Student: The target is an HNH nuclease domain-containing protein from Prosthecobacter: MSSLPSSLSLRVKMRAGDRCEYCRLPAHGTQAPFEVEHIIPRKHQGNSSFENLAWSCAFCNRHKGVNISGLHPITKALVALYHPRRDSWDQHFKYEKAYIRGRTPEGLVTVQVLNMNQNTMVLLRLQLMAEGLW

The starting antibody Fv, numbered sequentially along each chain, is: VH: EVQLVESGGGLVQPGGSLRLSCAASGFTLNRPFLSWVRQAPGKGLEWVATIRTRGGKTYYLDSVKGRFTISRDSSKNTLYLQMNSLRAEDTAVYYCAPRGVGYFTYWGQGTLVTVSS VL: DIQMTQSPSSLSASVGDRVTITCKASQNIIAAVAWYQQKPGKAPKTLIYLIEQLDTGVPSRFSGSGSGTDFTLTISSLQPEDFATYFCLQTNKSPSTFGQGTKVEIK

The two are predicted to dock like this:
């Protein structure tokens, strides 16, 4: 009952340029299949419109789960996650070599909740950058 | 089901030519690099040539440069290796090996090239 | 070019043994070290990529480790199906280069 039309899934993939819309990992950088995910999960009454869908690597999708917010690591404020349809990636994130750093409360919380800097992902980004494939 | 099938190997005299093909089925040959890797009988693995899928830049083992040409046909989902001026030391099983980042993701079963008088 | 030197070139072991194979690179490698298993007449099979990541379907008795120039494949408890030749590979810098192989034989 939660399956999406294949034409919609293809459009989401094409809109994203076949890169994860959270961590920017290109799909050619991993064997794990990318997925169409609900930015606002269906558990939180998110719809399946094009405006609520994102192209995600398996790593970001798994860690995001049904979360729509997290706690700021310093202030402990409840902060909304980065939203690929409404937010600008460059406003909320920057690269530090192969690390992804949050530039805003939303960016910081998103990096933390999605575990974007786990060792495997940092190593993968390093190798992609070294090969000119990032 | 996912399958890579190499073909075009055989017995050829020194100085001769062969064209190897690698056809993929069940998936698209869209990894960032597509490679040929060879293994001489009883010996280790040796990288031969790579083509970058974006832009088509090619890379060759020094000993085959100028003699071998790697190419692809995306419409046929096929990778090629044109081998000219073959030498005895080119005798090997040739594997088609698409490469992701940091490793070769799939291997075919190989096709044997024997160069002998 | 980066040279990958494996040791040992061969070893004899019994079922249940812990087996360790090392690969030494001539230059520092960031992350792109892989390990392959090959049985006679067969194509190589991926075991480990990015130093320590198990490929899909690879038993947990296989593990990879290392950094810089020193890399290790470990089989914690050797099984009958593990008698094969093992190769390391670097793809950190072109050209990609393989170690010369380690043949693991039954004692």
């Amino acid at each position: 009952m939660s399956s999406l039309p294949s034409s919609l899934s293809l459009r989401v993939k094409m809109r994203a340029g076949d890169r994860c819309e959270y961590c920017r990992l290109p799909a050619h950088g991993t064997q794990a299949p990318f997925e169409v995910e609900h930015i606002i999960p269906r558990k939180h009454q998110g719809n399946s419109s094009f405006e609520n869908l994102a192209w995600s690597c398996a790593f970001c999708n798994r860690h995001k789960g049904v979360n729509i917010s997290g706690l700021h690591p310093i202030t402990k404020a409840l902060v909304a996650l980065y939203h690929p349809r409404r937010d600008s990636w460059d406003q909320h994130f920057k690269y530090e070599k192969a690390y992804i750093r949050g530039r805003t409360p939303e960016g910081l919380v998103t990096v933390q909740v999605l575990n974007m800097n786990q060792n495997t992902m940092v190593l993968l980004r390093l190798q992609l950058m070294a090969e000119g494939l990032w | 089901e996912v399958q890579l099938v190499e073909s075009g190997g055989g017995l050829v005299q020194p100085g001769g030519s062969l064209r190897l093909s690698c056809a993929a089925s069940g998936f698209t040959l869209n990894r960032p690099f597509l490679s040929w890797v060879r293994q001489a009988p009883g010996k280790g693995l040796e990288w031969v040539a790579t083509i970058r899928t974006r832009g088509g830049k090619t890379y060759y083992l020094d000993s085959v440069k100028g003699r071998f040409t790697i190419s692809r046909d995306s419409s046929k989902n096929t990778l090629y290796l044109q081998m000219n001026s073959l030498r005895a030391e080119d005798t090997a099983v040739y594997y088609c090996a698409p490469r992701g980042v940091g490793y070769f993701t799939y291997w075919g079963q190989g096709t044997l090239v024997t160069v002998s008088s | 070019d980066i040279q990958m030197t494996q040791s040992p070139s061969s070893l004899s072991a019994s079922v249940g043994d812990r087996v360790t194979i090392t690969c030494k690179a001539s230059q520092n490698i960031i992350a792109a070290v892989a390990w392959y298993q090959q049985k006679p007449g067969k194509a190589p099979k991926t075991l480990i990529y990015l130093i320590e990541q198990l490929d899909t379907g690879v038993p947990s008795r296989f593990s990879g480790s290392g950094s810089g120039t020193d890399f290790t494949l470990t089989i914690s408890s050797l099984q009958p199906e593990d008698f094969a030749t093992y190769f390391c590979l670097q793809t950190n810098k072109s050209p990609s280069t393989f170690g010369q192989g380690t043949k693991v034989e039954i004692k």

All structures and outcomes here are a model's predictions, plausible but unconfirmed by experiment.

What happens with heavy P32Y/T105V and light I30L?

Tutor: Heavy Pro32 rests against target His28 and Leu133, heavy Thr105 against target Gln31, and light Ile30 against target Leu126. The predicted effect is strongly negative. No reliable pose emerges, so contacts cannot explain the loss, and the starting design remains the current lead.

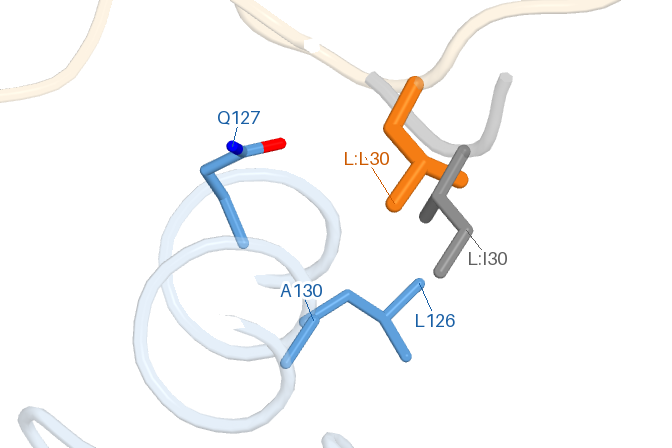
Light I30L near target Leu126, Gln127 and Ala130, with the old side chain gray, the new one orange and target residues blue. These views use one predicted model apiece and draw its polar contacts as dashes; the description keeps to bonds found in a majority of the models.

Student: What about heavy K57N/R99K with light A32G?

Tutor: Heavy Lys57 has no lasting contact, heavy Arg99 forms a salt bridge with target Glu131, and light Ala32 touches target Gln127. This mutant is expected to be a stronger binder and becomes the current lead. Heavy Lys99 keeps the bridge, while light Thr91 and the light Gly32 backbone gain hydrogen bonds to target Gln127. The heavy Gly102 backbone also bonds to target Glu131. Removing alanine's methyl may let the target helix settle closer, though no change is tested alone.

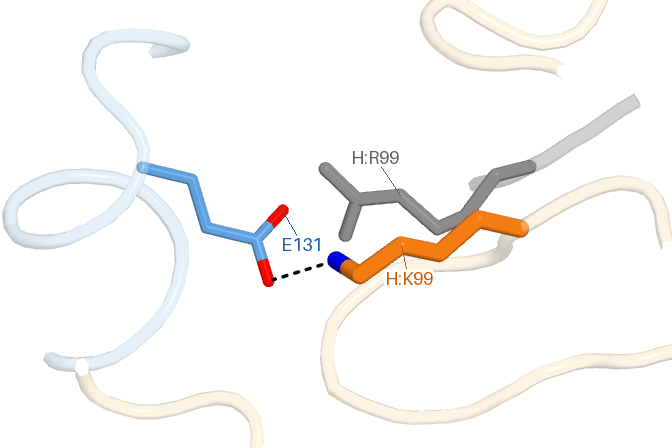
Heavy R99K beside target Glu131.

Student: And heavy T105D with light S96Y?

Tutor: Heavy Thr105 lies against target Gln31, and light Ser96 has no steady partner. The predicted effect is positive, so both changes carry forward. Heavy Asp105 hydrogen-bonds to target Gln31, light Tyr96 stays unengaged, and heavy Phe33 gains contact with target Glu131 as heavy Pro32 leaves target His28. A carboxylate suits glutamine's amide, which may contribute.

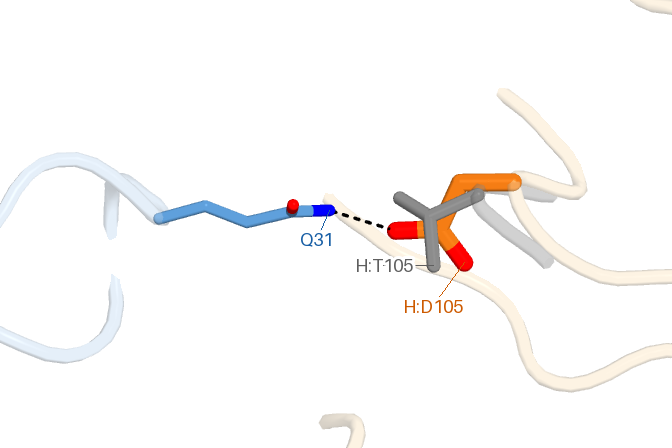
Heavy T105D beside target Gln31.

Student: How does heavy F33I/V101P/G102N fare?

Tutor: Heavy Phe33 meets target Glu131 and Leu133, and heavy Val101 nestles among target Gly29, Leu124, Gln127 and Leu128. Heavy Gly102 makes its backbone bond to target Glu131. The mutant is far inferior by the score, with no dependable pose. Adding proline and removing glycine could distort heavy CDR3, and the lost aromatic ring may also matter.

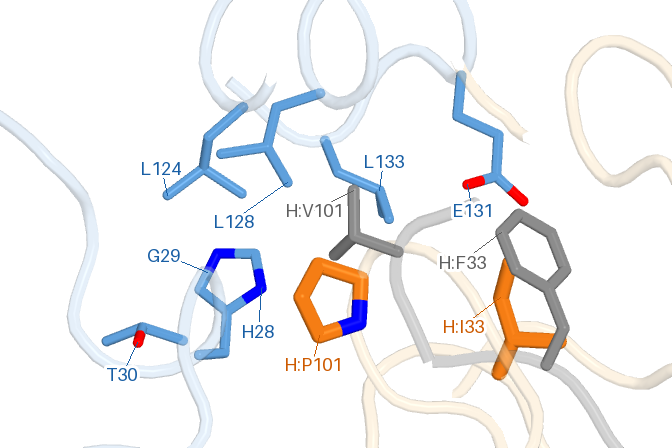
Heavy V101P and F33I near target Gly29, Leu124, Leu128, Glu131 and Leu133.

Student: What of heavy R31Q with light A31S/G32L?

Tutor: Heavy Arg31 grazes target Gln31, light Ala31 touches target Leu123, and the light Gly32 backbone bonds to target Gln127. A much weaker binder is expected, and its placement is uncertain. Leucine may be too large where glycine approaches the helix so closely.

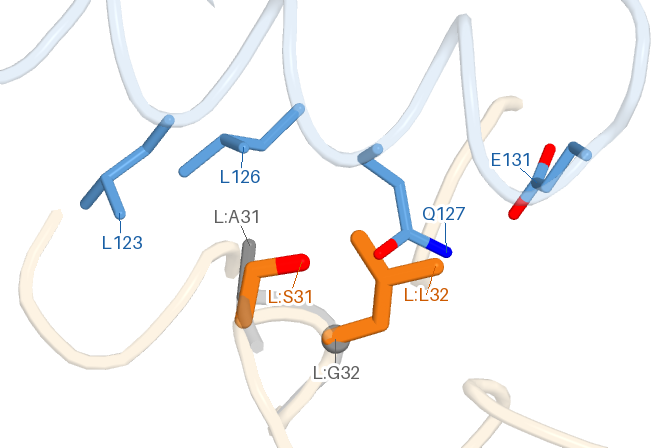
Light A31S/G32L overlaid on the current lead's pose, near target Leu123, Leu126, Gln127 and Glu131.

Student: And heavy P32L with light A31E?

Tutor: Heavy Pro32 contacts target Leu133, and light Ala31 contacts target Leu123. Here the predicted effect is sharply negative, without a trustworthy pose. A charge beside leucine could be costly, as could losing proline's hold on the loop shape.

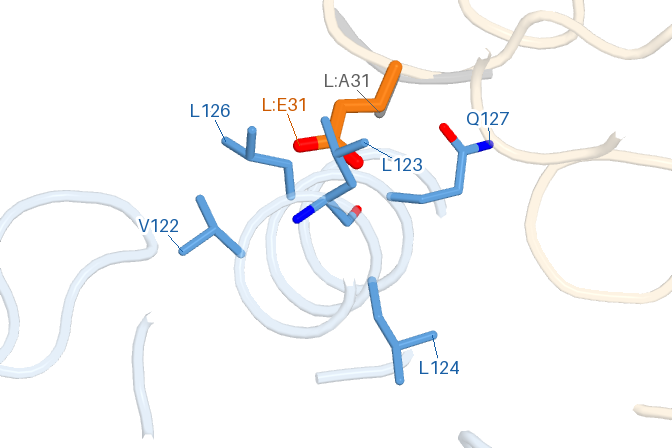
Light A31E overlaid on the current lead's pose, near target Leu123 and its neighbors.

Student: What does heavy R31Y/G100A do?

Tutor: Heavy Arg31 only brushes target Gln31, as heavy Gly100 does target Glu131. The mutant is superior by the score and becomes the current lead. Both new side chains lie against target Gln31, which loses its hydrogen bond to heavy Asp105. The ring and methyl together probably offer enough close contact to outweigh that bond.

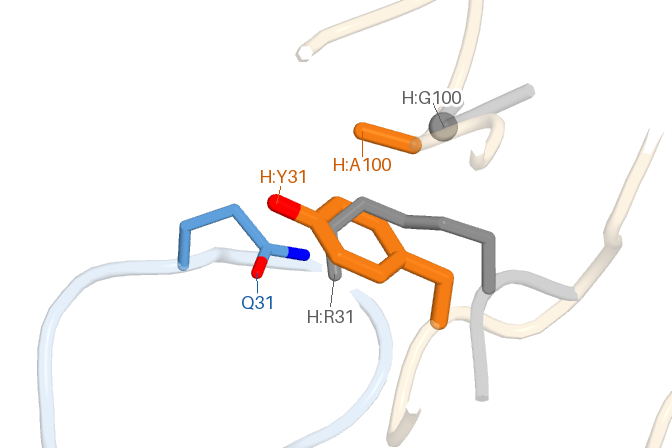
Heavy G100A and R31Y beside target Gln31.

Student: How about heavy Y31S with light E52K?

Tutor: Heavy Tyr31 leans on target Gln31, and light Glu52 hydrogen-bonds to target Asn119. This mutant is expected to be a weaker binder. Light Lys52 keeps that bond, but heavy Ser31 loses touch with the target. Heavy Pro32 regains target His28, and heavy Asp105 its bond to target Gln31. The missing ring is a plausible cause, though the charge reversal could contribute.

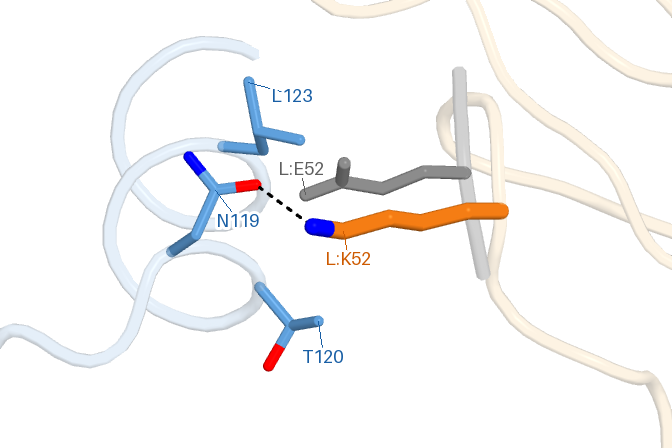
Light E52K near target Asn119, Thr120 and Leu123.

Student: What comes of light V33I/D55Y/S94T?

Tutor: None of the old residues touches the target consistently. The predicted effect is positive, making this the current lead. The new residues make no lasting contacts either, so the interface offers no explanation. An indirect effect on loop support is possible.

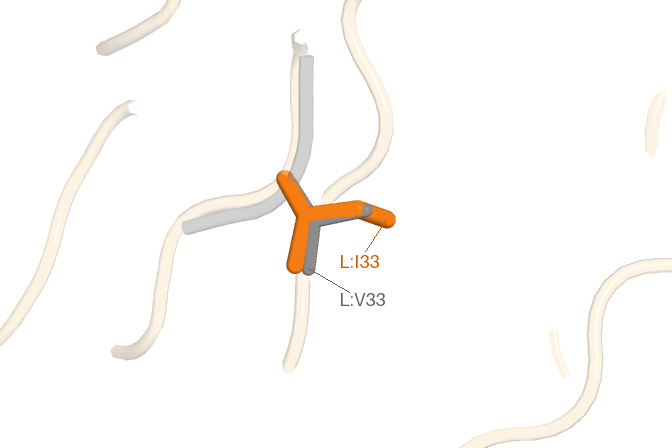
Light V33I, with no target residue close enough to draw.

Student: And heavy P32A/F33L/R52N?

Tutor: Heavy Pro32 and Phe33 share target Leu133, with the ring also reaching target Glu131, and heavy Arg52 bonds to the target Gly132 backbone. By the score, the mutant is inferior. Heavy Leu33 keeps only target Leu133, heavy Asn52 loses the bond, and heavy Ala100 leaves target Gln31. Heavy Ala32 and Arg54 pick up target His28, but that apparently cannot offset the shorter reach toward the target's tail.

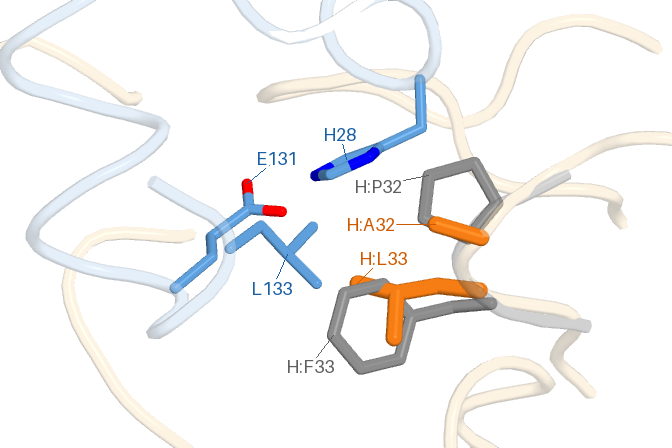
Heavy F33L and P32A near target His28, Glu131 and Leu133.

Student: What about heavy F33S/V101T?

Tutor: Heavy Phe33 covers target Glu131 and Leu133, while the partners of heavy Val101 include target Leu124 and Leu128. The predicted effect is negative. Heavy Ser33 disengages, and heavy Thr101 stays against the helix while bonding to the target Gly29 backbone. Heavy Arg52 switches from the target Gly132 backbone to that of Glu131, and heavy Arg54 bonds to target His28. These bonds seem poor compensation for losing a ring and placing a hydroxyl near leucines.

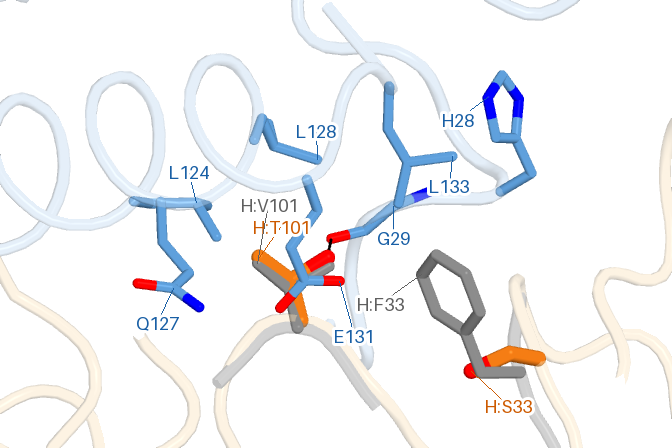
Heavy V101T and F33S near target Gly29, Leu124, Leu128, Glu131 and Leu133.

Student: How does heavy Y31W with light A31F compare?

Tutor: Heavy Tyr31 meets target Gln31, and light Ala31 meets target Leu123. The mutant is expected to be a far weaker binder. Light Phe31 spreads across target Leu123, Leu126, Gln127 and Ala130, but light Ile30 loses target Leu126. Neither heavy Trp31 nor heavy Ala100 holds target Gln31, and the heavy Gly102 bond to target Glu131 disappears. The added bulk may push the partners out of alignment.

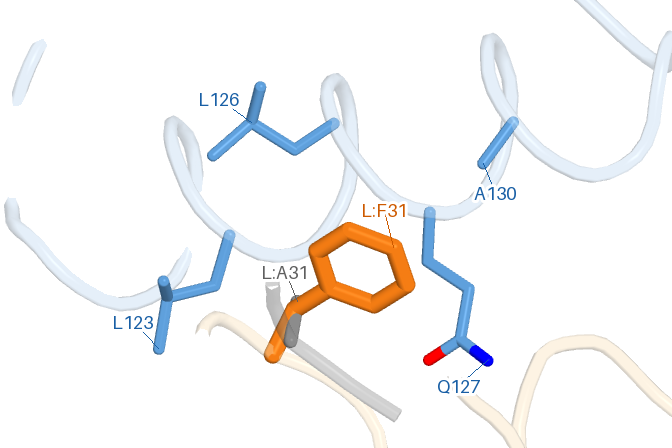
Light A31F near target Leu123, Leu126, Gln127 and Ala130.

Student: And heavy K99R with light T91S?

Tutor: Heavy Lys99 pairs with target Glu131, and light Thr91 bonds to target Gln127 through both backbone and side chain. The predicted effect is large and negative. Heavy Arg99 keeps the salt bridge, but light Ser91 only skims the target, and heavy Tyr31 and Ala100 lose target Gln31. Threonine's methyl may orient its bonding groups, or the larger arginine may shift the loops.

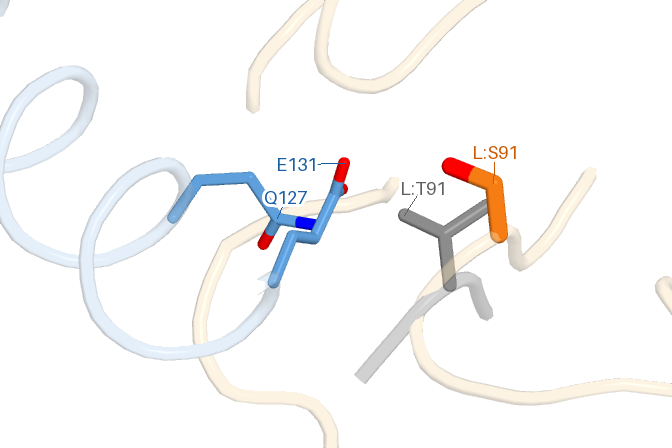
Light T91S near target Gln127 and Glu131.

Student: What happens with heavy K99L and light I51R?

Tutor: Heavy Lys99 supplies the salt bridge, and light Ile51 sits against target Leu123. This mutant is greatly inferior by the score and cannot be placed reliably. Leucine cannot pair with glutamate's charge, and arginine brings charge to a nonpolar contact, so either could be responsible.

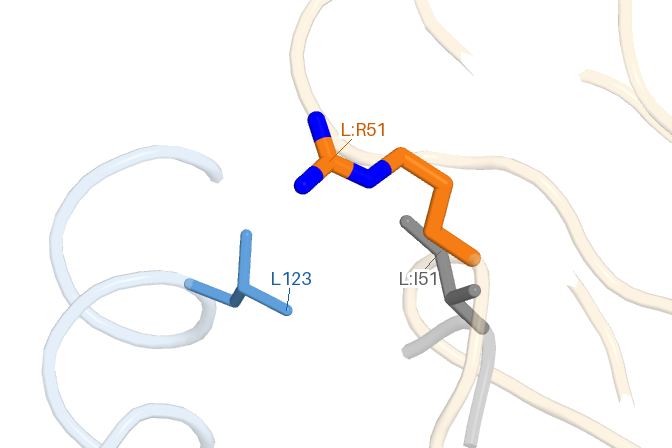
Light I51R beside target Leu123.

Student: And heavy K99N with light I51M/Q53K?

Tutor: Heavy Lys99 and light Ile51 have those same partners, while light Gln53 touches and hydrogen-bonds to target Thr120. A much weaker binder is expected, again with no convincing pose. Losing the positive charge at heavy 99 is a likely shared cause, though the light changes may add to it.

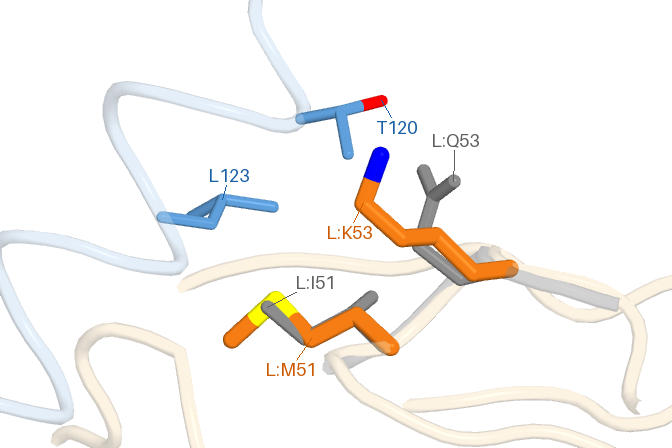
Light Q53K and I51M overlaid on the current lead's pose, near target Thr120 and Leu123.

Student: Which design is best overall?

Tutor: The one carrying heavy R31Y/K57N/R99K/G100A/T105D and light A32G/V33I/D55Y/S94T/S96Y is far superior to the start by the score, with a confidently modelled interface: VH: EVQLVESGGGLVQPGGSLRLSCAASGFTLNYPFLSWVRQAPGKGLEWVATIRTRGGNTYYLDSVKGRFTISRDSSKNTLYLQMNSLRAEDTAVYYCAPKAVGYFDYWGQGTLVTVSS VL: DIQMTQSPSSLSASVGDRVTITCKASQNIIAGIAWYQQKPGKAPKTLIYLIEQLYTGVPSRFSGSGSGTDFTLTISSLQPEDFATYFCLQTNKTPYTFGQGTKVEIK

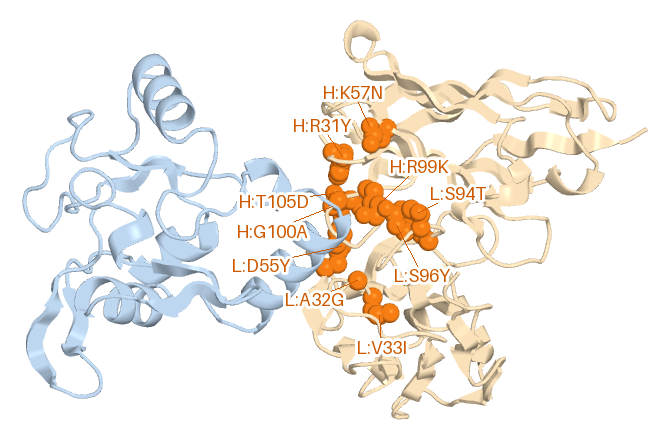
The final complex, with the target pale blue, the binder pale orange and side chains that differ from the start as orange spheres.

Student: What does this target want from a binder?

Tutor: The predictions favor a close fit along the target helix from Asn119 to Glu131. Its leucines suit modest nonpolar side chains: heavy Val101 and light Ile30, Ala31, Leu50 and Ile51. Its polar residues take specific partners, with light Glu52 and Gln53 bonding to target Asn119 and Thr120, and light Gly32 and Thr91 to target Gln127. Target Glu131 takes the positive charge of heavy Lys99 and a backbone bond from heavy Gly102.

In the target's loops, Gln31 suits heavy Tyr31 and Ala100, Leu133 suits heavy Pro32 and Phe33, and the Gly132 backbone suits the long heavy Arg52.

Because the changes come in groups, individual preferences are inferences. Still, the predictions disfavor bulk at light 31 and 32, charge at light 31 and 51, a neutral heavy 99, and smaller replacements for the rings at heavy 31 and 33, even when new contacts appear elsewhere.